# Designing a minibinder against a DUF397 protein

The binder covers a largely hydrophobic surface of a DUF397 domain-containing protein from the Patescibacteria group, where strands, loops and a helix meet beside a few charged side chains.

Target sequence: MKHKKNFAVNDGDFKKSSWSKNNPKTCVMVAVKPEGVAVRDSKDPAKQTLFFDHDEWTAFVKGVEGGEFR

Starting binder, 93 residues: DEDEDEENEDGMSRRSRRIMLNIIGSTFDDLGDEESAREFRKAAESPTPPEVRAAVERVAKRHPRLAGIPFDKMSPREALMAALAGAMAMAAS

Here is the predicted structure of the unmutated complex.
């Protein structure tokens, strides 16, 4: 059940998510890597990082975008 | 300190729950909803699974975008992911 989710990331890997391209104030930054997806708060000076695998991230995005929670 | 990195059955540690709650709170600040942001950041001070669920459910009741999400059928990890997704969708609209 547990996964090795932490993987190497560089600061330049992080971009504002596609959700936020029309909202420049959003704090969420996302780095998509072969190993998975990393997420940060652009306002966090400590650069604390969450890690997801691709399947988790895809299900999360599809659930919201696909209207399964309408 | 050692409890910070222990994962529950969903693979999410106390540290990860705290980071996620703070990100969600920051997103609600971006939305102009300081009350919800405060609730998530308060939960981040002691991010146990029950505190996570309570915060998500309280905030979800105030937001139609979130109110239809079946948080009661989700693990704490799933609930946090859904709450973040909902907050981001509201910010993007």
């Amino acid at each position: 059940m547990k996964h090795k989710k932490n993987f190497a990331v560089n600061d330049g890997d992080f971009k504002k998510s596609s959700w936020s391209k029309n909202n420049p104030k959003t704090c969420v930054m996302v780095a998509v890597k072969p190993e998975g997806v990393a997420v940060r708060d652009s306002k966090d000076p400590a650069k604390q990082t969450l890690f997801f695998d691709h399947d988790e991230w895809t299900a999360f995005v599809k659930g919201v975008e696909g209207g399964e929670f309408r | 300190d050692e409890d910070e990195d222990e994962e529950n059955e969903d693979g999410m540690s106390r540290r990860s729950r705290r980071i996620m709650l703070n990100i969600i709170g920051s997103t609600f600040d971006d939305l102009g909803d300081e009350e919800s942001a405060r609730e998530f950041r308060k939960a981040a001070e002691s991010p146990t699974p029950p505190e996570v669920r309570a915060a998500v459910e309280r905030v979800a009741k105030r937001h139609p975008r979130l109110a239809g999400i079946p948080f009661d059928k989700m693990s704490p990890r799933e609930a946090l992911m859904a709450a973040l997704a909902g907050a981001m969708a509201m910010a993007a609209s």

Binder helix 1 lies across target Leu50 and Phe52 and reaches a polar site formed by target Asp41, Lys43 and the Cys27 backbone. Helix 4 covers target Trp19, Val28, Phe60 and Val64, while a binder loop meets target Phe69. All structures and binding effects here are inferred by computation, not measured. Mutations are always in the binder, as are residues not labelled as the target's.

## Variant 1

The mutations are p.Ser16Tyr, p.Ile19Asn, p.Ala85Leu and p.Ala91Ile. Ser16 grazes target Leu50, Ile19 contacts target Gln48 and Leu50, Ala85 meets target Phe60 and Val64, and Ala91's backbone hydrogen-bonds to target Asn23.

Predicted binding is greatly reduced, and no reliable complex emerges. Leucine may crowd the target helix while asparagine weakens nonpolar packing, but their effects cannot be separated.

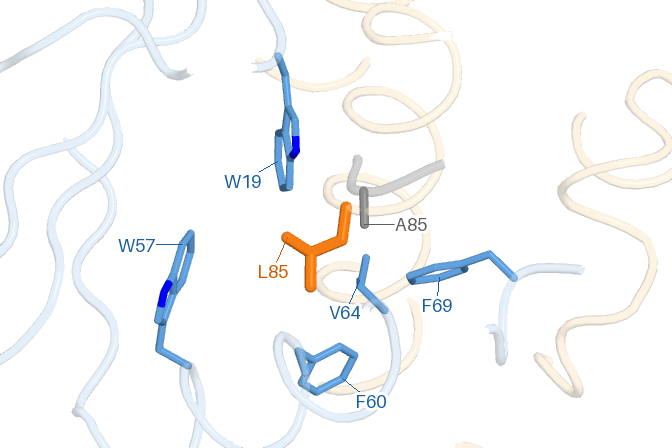
Mutation p.Ala85Leu (old side chain gray, new orange) with target Trp19, Phe60 and Val64 (blue). In every panel, a dashed line is a polar contact in that particular model; only those that persist from model to model count as bonds in the text.

## Variant 2

Here p.Asp30Asn joins p.Met81Ile and p.Ala89Val. Asp30 forms a salt bridge with target Lys43 and hydrogen-bonds to the target's Cys27 backbone. Met81 contacts target Phe52, Glu56 and Phe60; Ala89 meets target Trp19.

Predicted binding is reduced, with the binder's placement uncertain. Losing the charge may matter, as may putting β-branched residues in a helix.

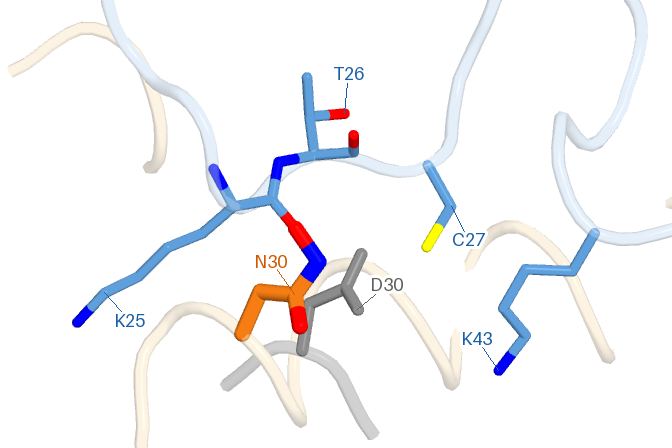
Mutation p.Asp30Asn with target Thr26, Cys27 and Lys43.

## Variant 3

This variant combines p.Glu9Ile, p.Ile23Phe, p.Met88Trp and p.Ala91His. Ile23 rests against target Leu50, Met88 against target Trp19 and Val28, and Ala91 by target Asn23. Glu9 has no lasting partner.

The result is sharply reduced predicted binding, without a dependable arrangement. The new rings plausibly overfill the interface.

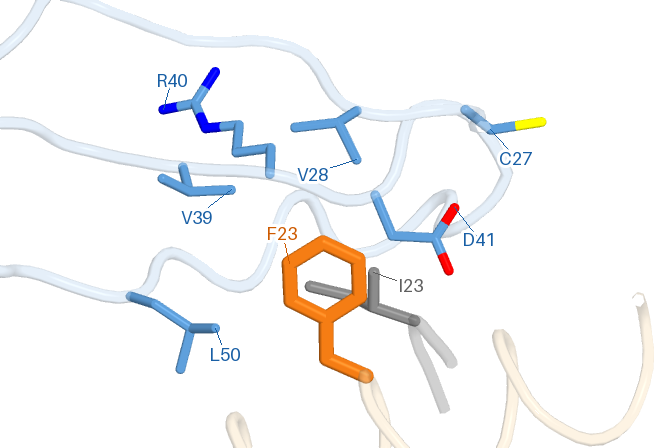
Mutation p.Ile23Phe with target Val39, Asp41 and Leu50.

## Variant 4

Next come p.Asp30Thr, p.Arg65Leu, p.Met88Val and p.Ala91Lys. Asp30, Met88 and Ala91 engage target Lys43, Trp19 and Asn23, respectively, while Arg65 makes no regular contact.

Predicted binding is strongly reduced, leaving the interface unresolved. Threonine cannot form a salt bridge, and valine probably lacks methionine's reach.

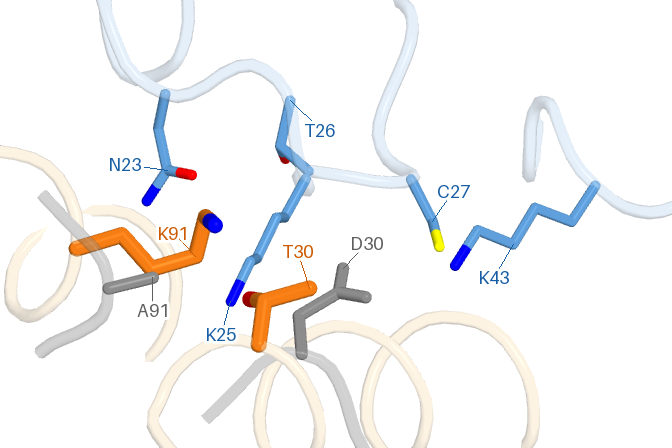
Mutations p.Asp30Thr and p.Ala91Lys with target Asn23, Cys27 and Lys43.

## Variant 5

Consider p.Ser26Lys, p.Thr27Val and p.Ala85Phe. Ser26 hydrogen-bonds to target Asp41 and Lys43, Thr27 brushes target Cys27 and Val28, and Ala85 faces target Phe60 and Val64.

Together they greatly reduce predicted binding, and the docking is uncertain. Positions 26 and 85 may lack room for large side chains.

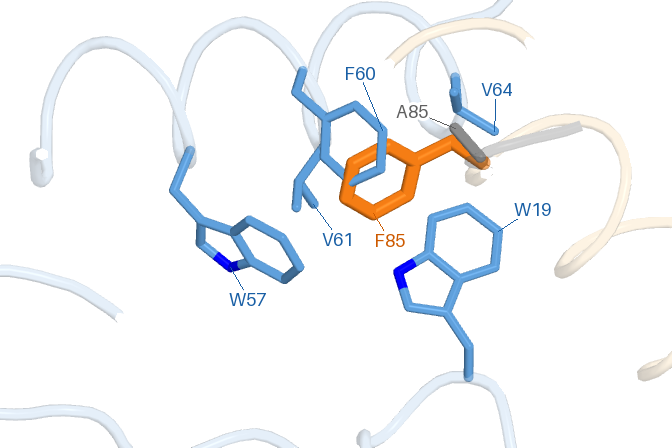
Mutation p.Ala85Phe, overlaid on the earlier pose, with target Trp57, Phe60 and Val64.

## Variant 6

Helix 4 receives p.Arg77Val, p.Met81Leu, p.Leu84Val and p.Met88Phe. Arg77 pairs with target Glu56, though near the like-charged target Lys5. Met81 contacts target Phe52, Leu84 skims target Phe60, and Met88 meets target Trp19 and Val28.

Predicted binding is much reduced, with no trustworthy geometry. The lost charge pair and altered hydrophobic shapes could both contribute.

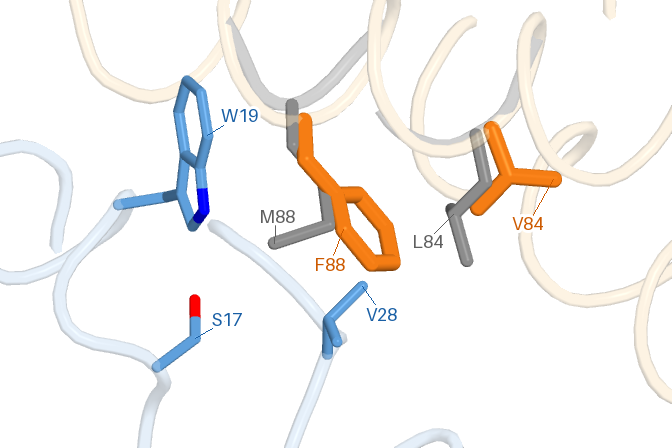
Mutations p.Met88Phe and p.Leu84Val, overlaid on the earlier pose, with target Trp19 and Val28.

## Variant 7

The set is p.Glu7Met, p.Met20Ser, p.Ala85Lys and p.Ala91Ile. Glu7 touches target Lys2, Met20 covers target Leu50 and Phe52, Ala85 meets target Phe60, and Ala91 bonds to target Asn23.

Reduced predicted binding follows, and new contacts cannot be assigned. Serine likely gives up hydrophobic coverage, while lysine brings charge to a nonpolar patch.

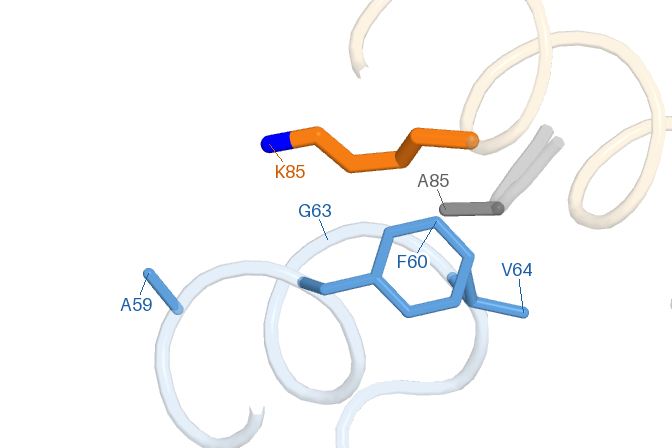
Mutation p.Ala85Lys with target Phe60, Gly63 and Val64.

## Variant 8

Now p.Ser26His accompanies p.Arg77Asp, p.Met81Ile and p.Gly86Met. Ser26 bonds to target Asp41 and Lys43, Arg77 and Met81 meet target Glu56, and Gly86 grazes target Val64.

Predicted binding is severely reduced, and the binder finds no clear position. Aspartate may repel target Glu56, and histidine may not fit serine's site.

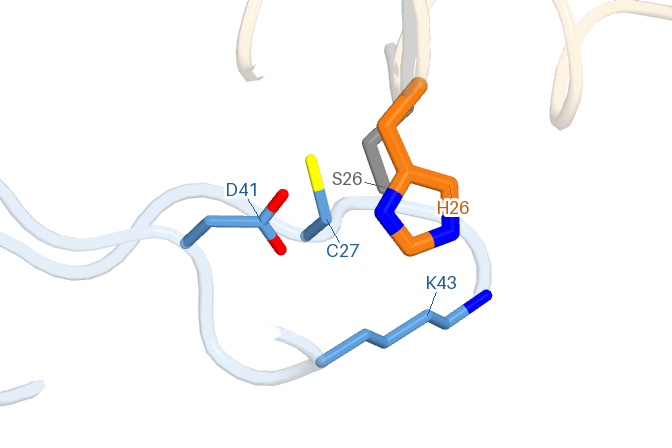
Mutation p.Ser26His with target Cys27, Asp41 and Lys43.

## Variant 9

This design carries p.Glu9Trp, p.Ser26Glu, p.Met88Trp and p.Ala89Ser. Glu9 lacks a stable partner, Ser26 bonds to target Asp41 and Lys43, and Met88 and Ala89 adjoin target Trp19.

The combination greatly reduces predicted binding and yields no credible complex. Crowding at positions 26 and 88 would fit the earlier variants too.

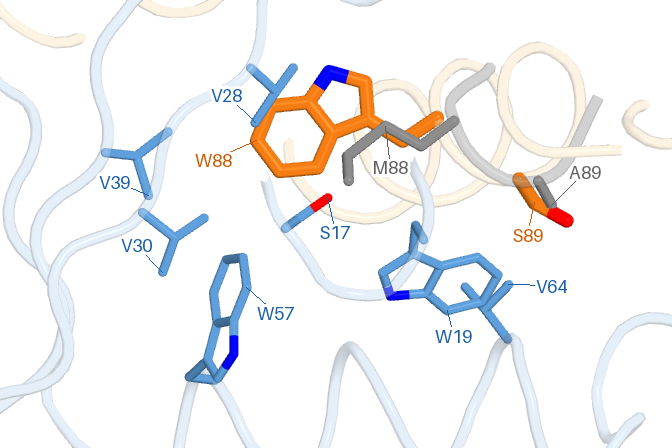
Mutations p.Met88Trp and p.Ala89Ser, overlaid on the earlier pose, with target Trp19, Val28 and Val64.

## Variant 10

The mutations are p.Glu9Leu, p.Asp30Gln and p.Pro70Trp. Glu9 is unengaged, Asp30 contacts target Thr26, Cys27 and Lys43, and Pro70 leans on target Phe69.

Predicted binding is heavily reduced, with the orientation in doubt. Neutralizing position 30 is again a suspect, although replacing proline could also disturb the loop.

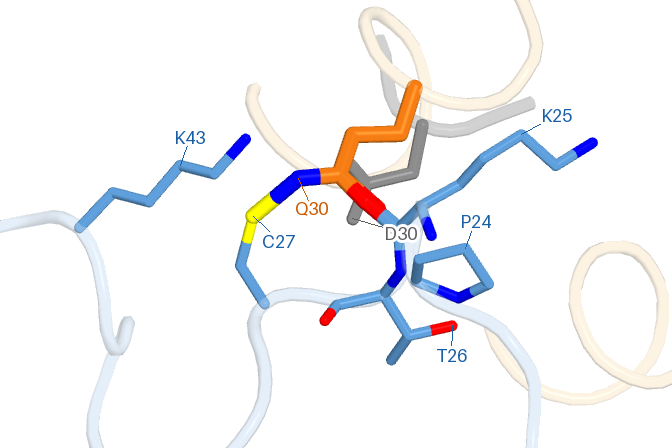
Mutation p.Asp30Gln with target Thr26, Cys27 and Lys43.

## Variant 11

Take p.Asp5Leu, p.Ser16Asp and p.Asp29Glu. Asp5 has no persistent contact, while Ser16 and Asp29 just reach target Leu50 and Lys43, respectively.

Predicted binding is essentially unchanged, so the start remains the best design so far. Asp16 now sits against target Leu50, and Glu29 forms a salt bridge with target Lys43. Extra contacts evidently need not bring a net gain.

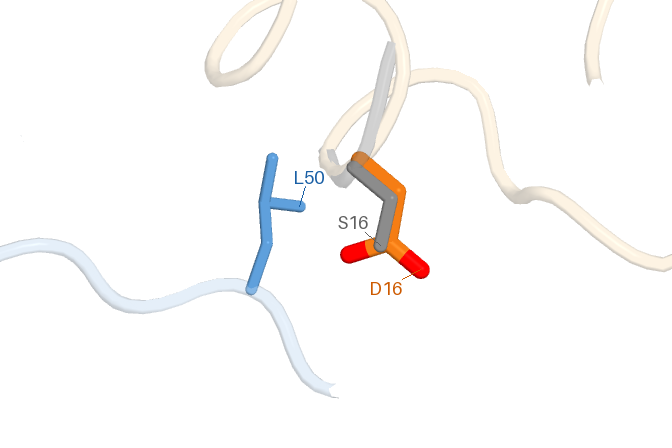
Mutation p.Ser16Asp with target Leu50.

## Variant 12

Here p.Met20Phe comes with p.Thr27Ile and p.Met81Phe. Met20 covers target Leu50 and Phe52, Thr27 brushes target Cys27 and Val28, and Met81 contacts target Phe52, Glu56 and Phe60.

These leave predicted binding about unchanged and are not kept. Both phenylalanines retain the methionines' partners, suggesting room for rings. Ile27, Ile19 and Ala82 gain packing with target Val28, Thr49 and Phe69, respectively, but Ala92 loses target Trp19.

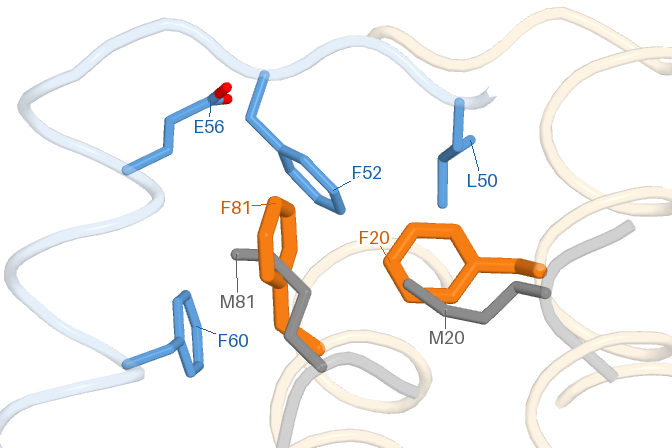
Mutations p.Met81Phe and p.Met20Phe with target Leu50, Phe52, Glu56 and Phe60.

## Variant 13

This variant introduces p.Asp10Asn, p.Leu84His and p.Ala91Thr. Asp10 has no regular partner, Leu84 skims target Phe60, and Ala91's backbone bonds to target Asn23.

Predicted binding is greatly reduced, with no well-defined complex. Histidine may be too polar here, though every replacement of Ala91 has also accompanied a loss.

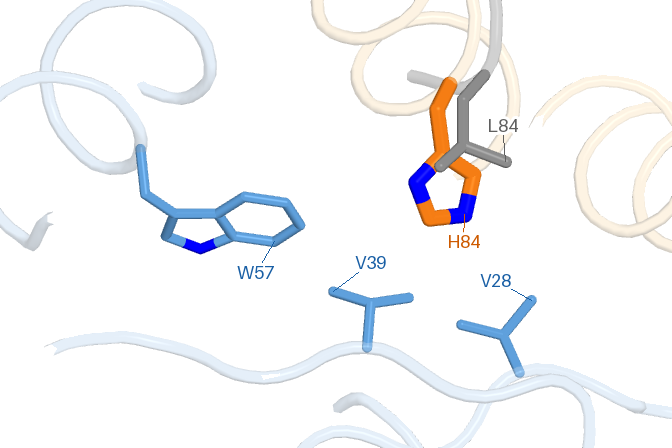
Mutation p.Leu84His with target Val28, Val39 and Trp57.

## Variant 14

Next are p.Glu7Leu, p.Glu9Pro, p.Thr27Val and p.Arg65Phe. Glu7 meets target Lys2 and Thr27 grazes target Cys27 and Val28; the others lack lasting contacts.

With predicted binding practically unchanged, none is retained. Val27 keeps threonine's light touch, while Leu7 loses target Lys2 and Ala92 loses target Trp19, suggesting that those contacts are dispensable.

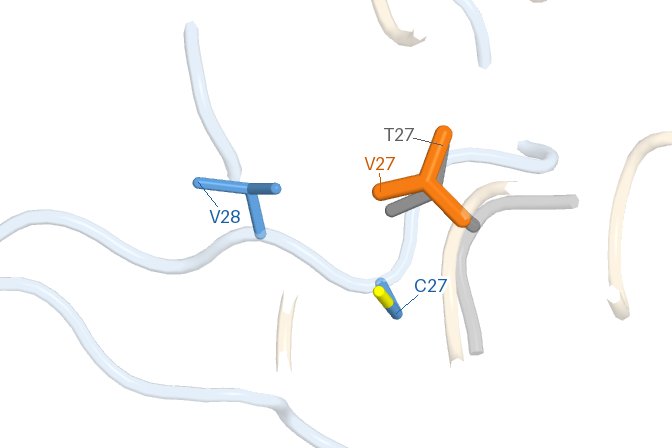
Mutation p.Thr27Val with target Cys27 and Val28.

## Variant 15

The set is p.Glu7Leu, p.Met20Phe, p.Thr27Ile and p.Glu78Leu. Glu7 touches target Lys2, Met20 covers target Leu50 and Phe52, Thr27 brushes target Val28, and Glu78 is unengaged.

Predicted binding stays roughly unchanged, and the starting design stands. Phe20 keeps methionine's partners, Ile27 settles against target Val28, Leu78 grazes target Phe60, and Leu7 disengages. The added hydrophobic surface apparently offers little.

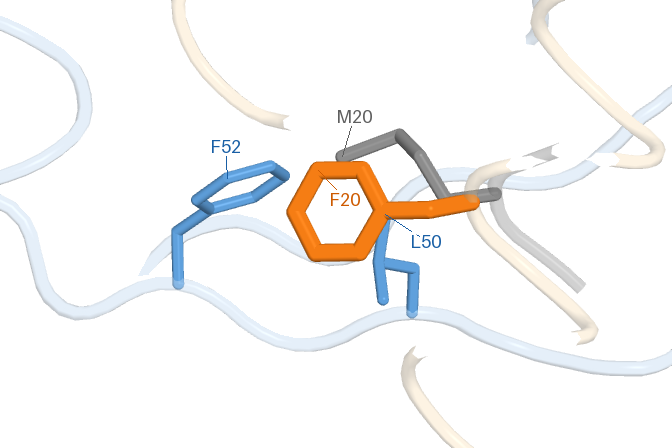
Mutation p.Met20Phe with target Leu50 and Phe52.

## Variant 16

Consider p.Ser16Asp, p.Thr27Val, p.Arg65Val and p.Leu84Phe. Ser16, Thr27 and Leu84 lightly touch target Leu50, Val28 and Phe60, respectively; Arg65 has no stable partner.

Predicted binding is improved, making this the best design so far, and all four mutations carry forward. Phe84 nestles against target Val28 and Phe60, Val65 and Ala85 reach target Phe69, and Asp16 meets target Leu50. Ile19 gains target Thr49, while Met81 loses target Glu56.

Asp16 and Val27 appeared earlier without benefit, so fuller hydrophobic packing by Phe84 or Val65 is the likelier cause, although neither is tested alone.

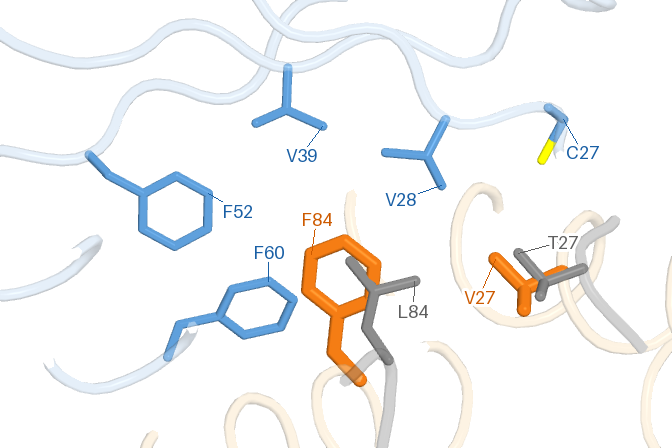
Mutations p.Leu84Phe and p.Thr27Val with target Cys27, Val28 and Phe60.

## Variant 17

That design receives p.Asp10Glu, p.Met20Phe, p.Gly25Ala and p.Arg53His. Of the old residues, only Met20 makes steady contact, here with target Leu50.

Improved predicted binding follows, and all four are kept. Phe20 spans target Leu50 and Phe52, Glu10 brushes target Lys5, and Arg77 hydrogen-bonds to the target's Phe51 backbone. Met81 regains target Glu56; Ile19 loses target Thr49.

Earlier variants with Phe20 showed no gain, so any benefit from it probably depends on context. Ala25 makes no contact but may stabilize helix 1.

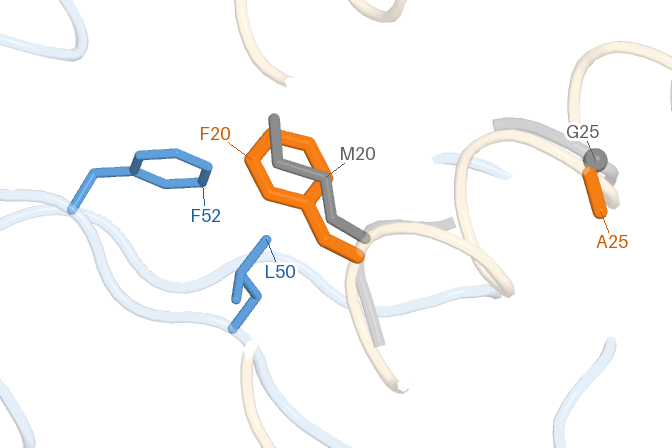
Mutations p.Met20Phe and p.Gly25Ala with target Leu50 and Phe52.

## Variant 18

Now come p.Glu10Leu, p.Asp30Ala, p.Met81Tyr and p.Met88Gln. Glu10 grazes target Lys5, Asp30 bonds to target Cys27 and Lys43, and Met81 contacts target Phe52, Glu56 and Phe60. Met88 lies among target Trp19, Val28, Phe60 and Val64.

Predicted binding is sharply reduced, and the set is dropped. Ala30 touches target Lys25 and Thr26 without aspartate's polar bonds, Tyr81 loses target Phe60, and Gln88 retains only target Trp19. Ser26 and Arg77 lose hydrogen bonds, although Ile23 gains target Val39. Weakening of both polar and hydrophobic anchors is the likely explanation.

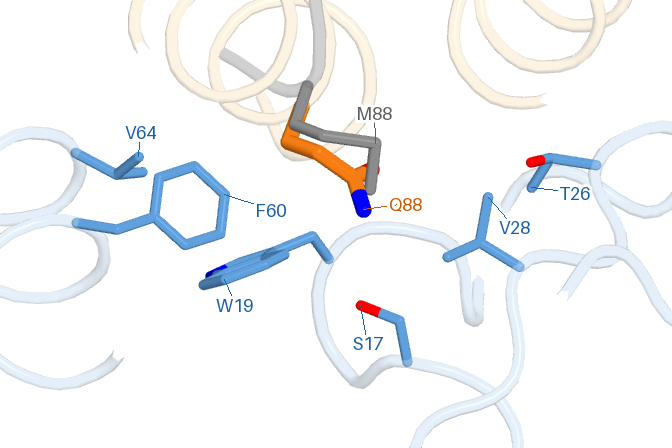
Mutation p.Met88Gln with target Trp19, Val28, Phe60 and Val64.

## Variant 19

The mutations are p.Asp1Ser, p.Asn8Asp and p.Asp29Glu. Asp29 just reaches target Lys43, while Asp1 and Asn8 lack steady partners.

This combination improves predicted binding and is kept. Glu29 forms a salt bridge with target Lys43, presumably through its longer reach; Ser1 and Asp8 remain unengaged. The same bridge brought no net gain in variant 11, so contacts do not fully explain the result.

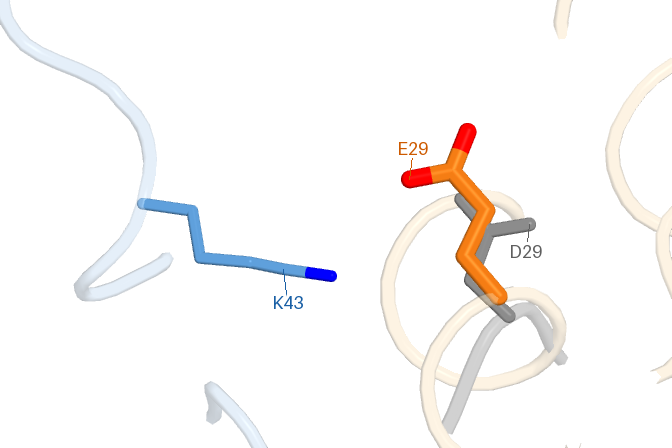
Mutation p.Asp29Glu with target Lys43.

## What this target wants from a binder

Variant 19 is the best design overall, combining the mutations of variants 16, 17 and 19. Its interface is modelled with confidence, and predicted binding is greatly improved over the start.

Final sequence: SEDEDEEDEEGMSRRDRRIFLNIIASVFEDLGDEESAREFRKAAESPTPPEVHAAVERVAKRHPVLAGIPFDKMSPREALMAAFAGAMAMAAS

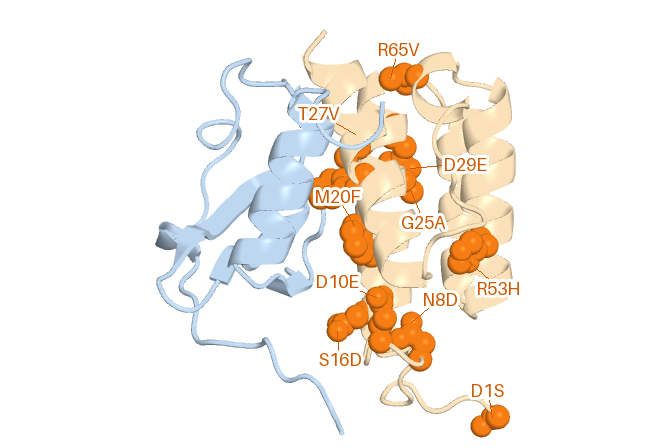
The final complex, with the target pale blue, the binder pale orange and side chains that differ from the start as orange spheres.

On helix 4, the predictions favor closely fitted hydrophobic side chains: flexible Met88 among target Trp19, Val28, Phe60 and Val64, aromatic Phe84 against target Val28 and Phe60, and small alanines at 85, 89 and 91. Met81 covers target Phe52, with phenylalanine apparently tolerated, and positive Arg77 pairs with target Glu56.

On helix 1, they favor nonpolar Ile19, Phe20 and Ile23 along target Gln48, Leu50 and Phe52. Small, hydrogen-bonding Ser26 and acidic Glu29 and Asp30 then surround target Lys43.

Because mutations come in groups, individual preferences remain inferences. The predictions nevertheless argue against enlarging positions 26, 85 or 91, removing the charge at 30 or 77, replacing Met88, or placing polar side chains on the target's hydrophobic patch.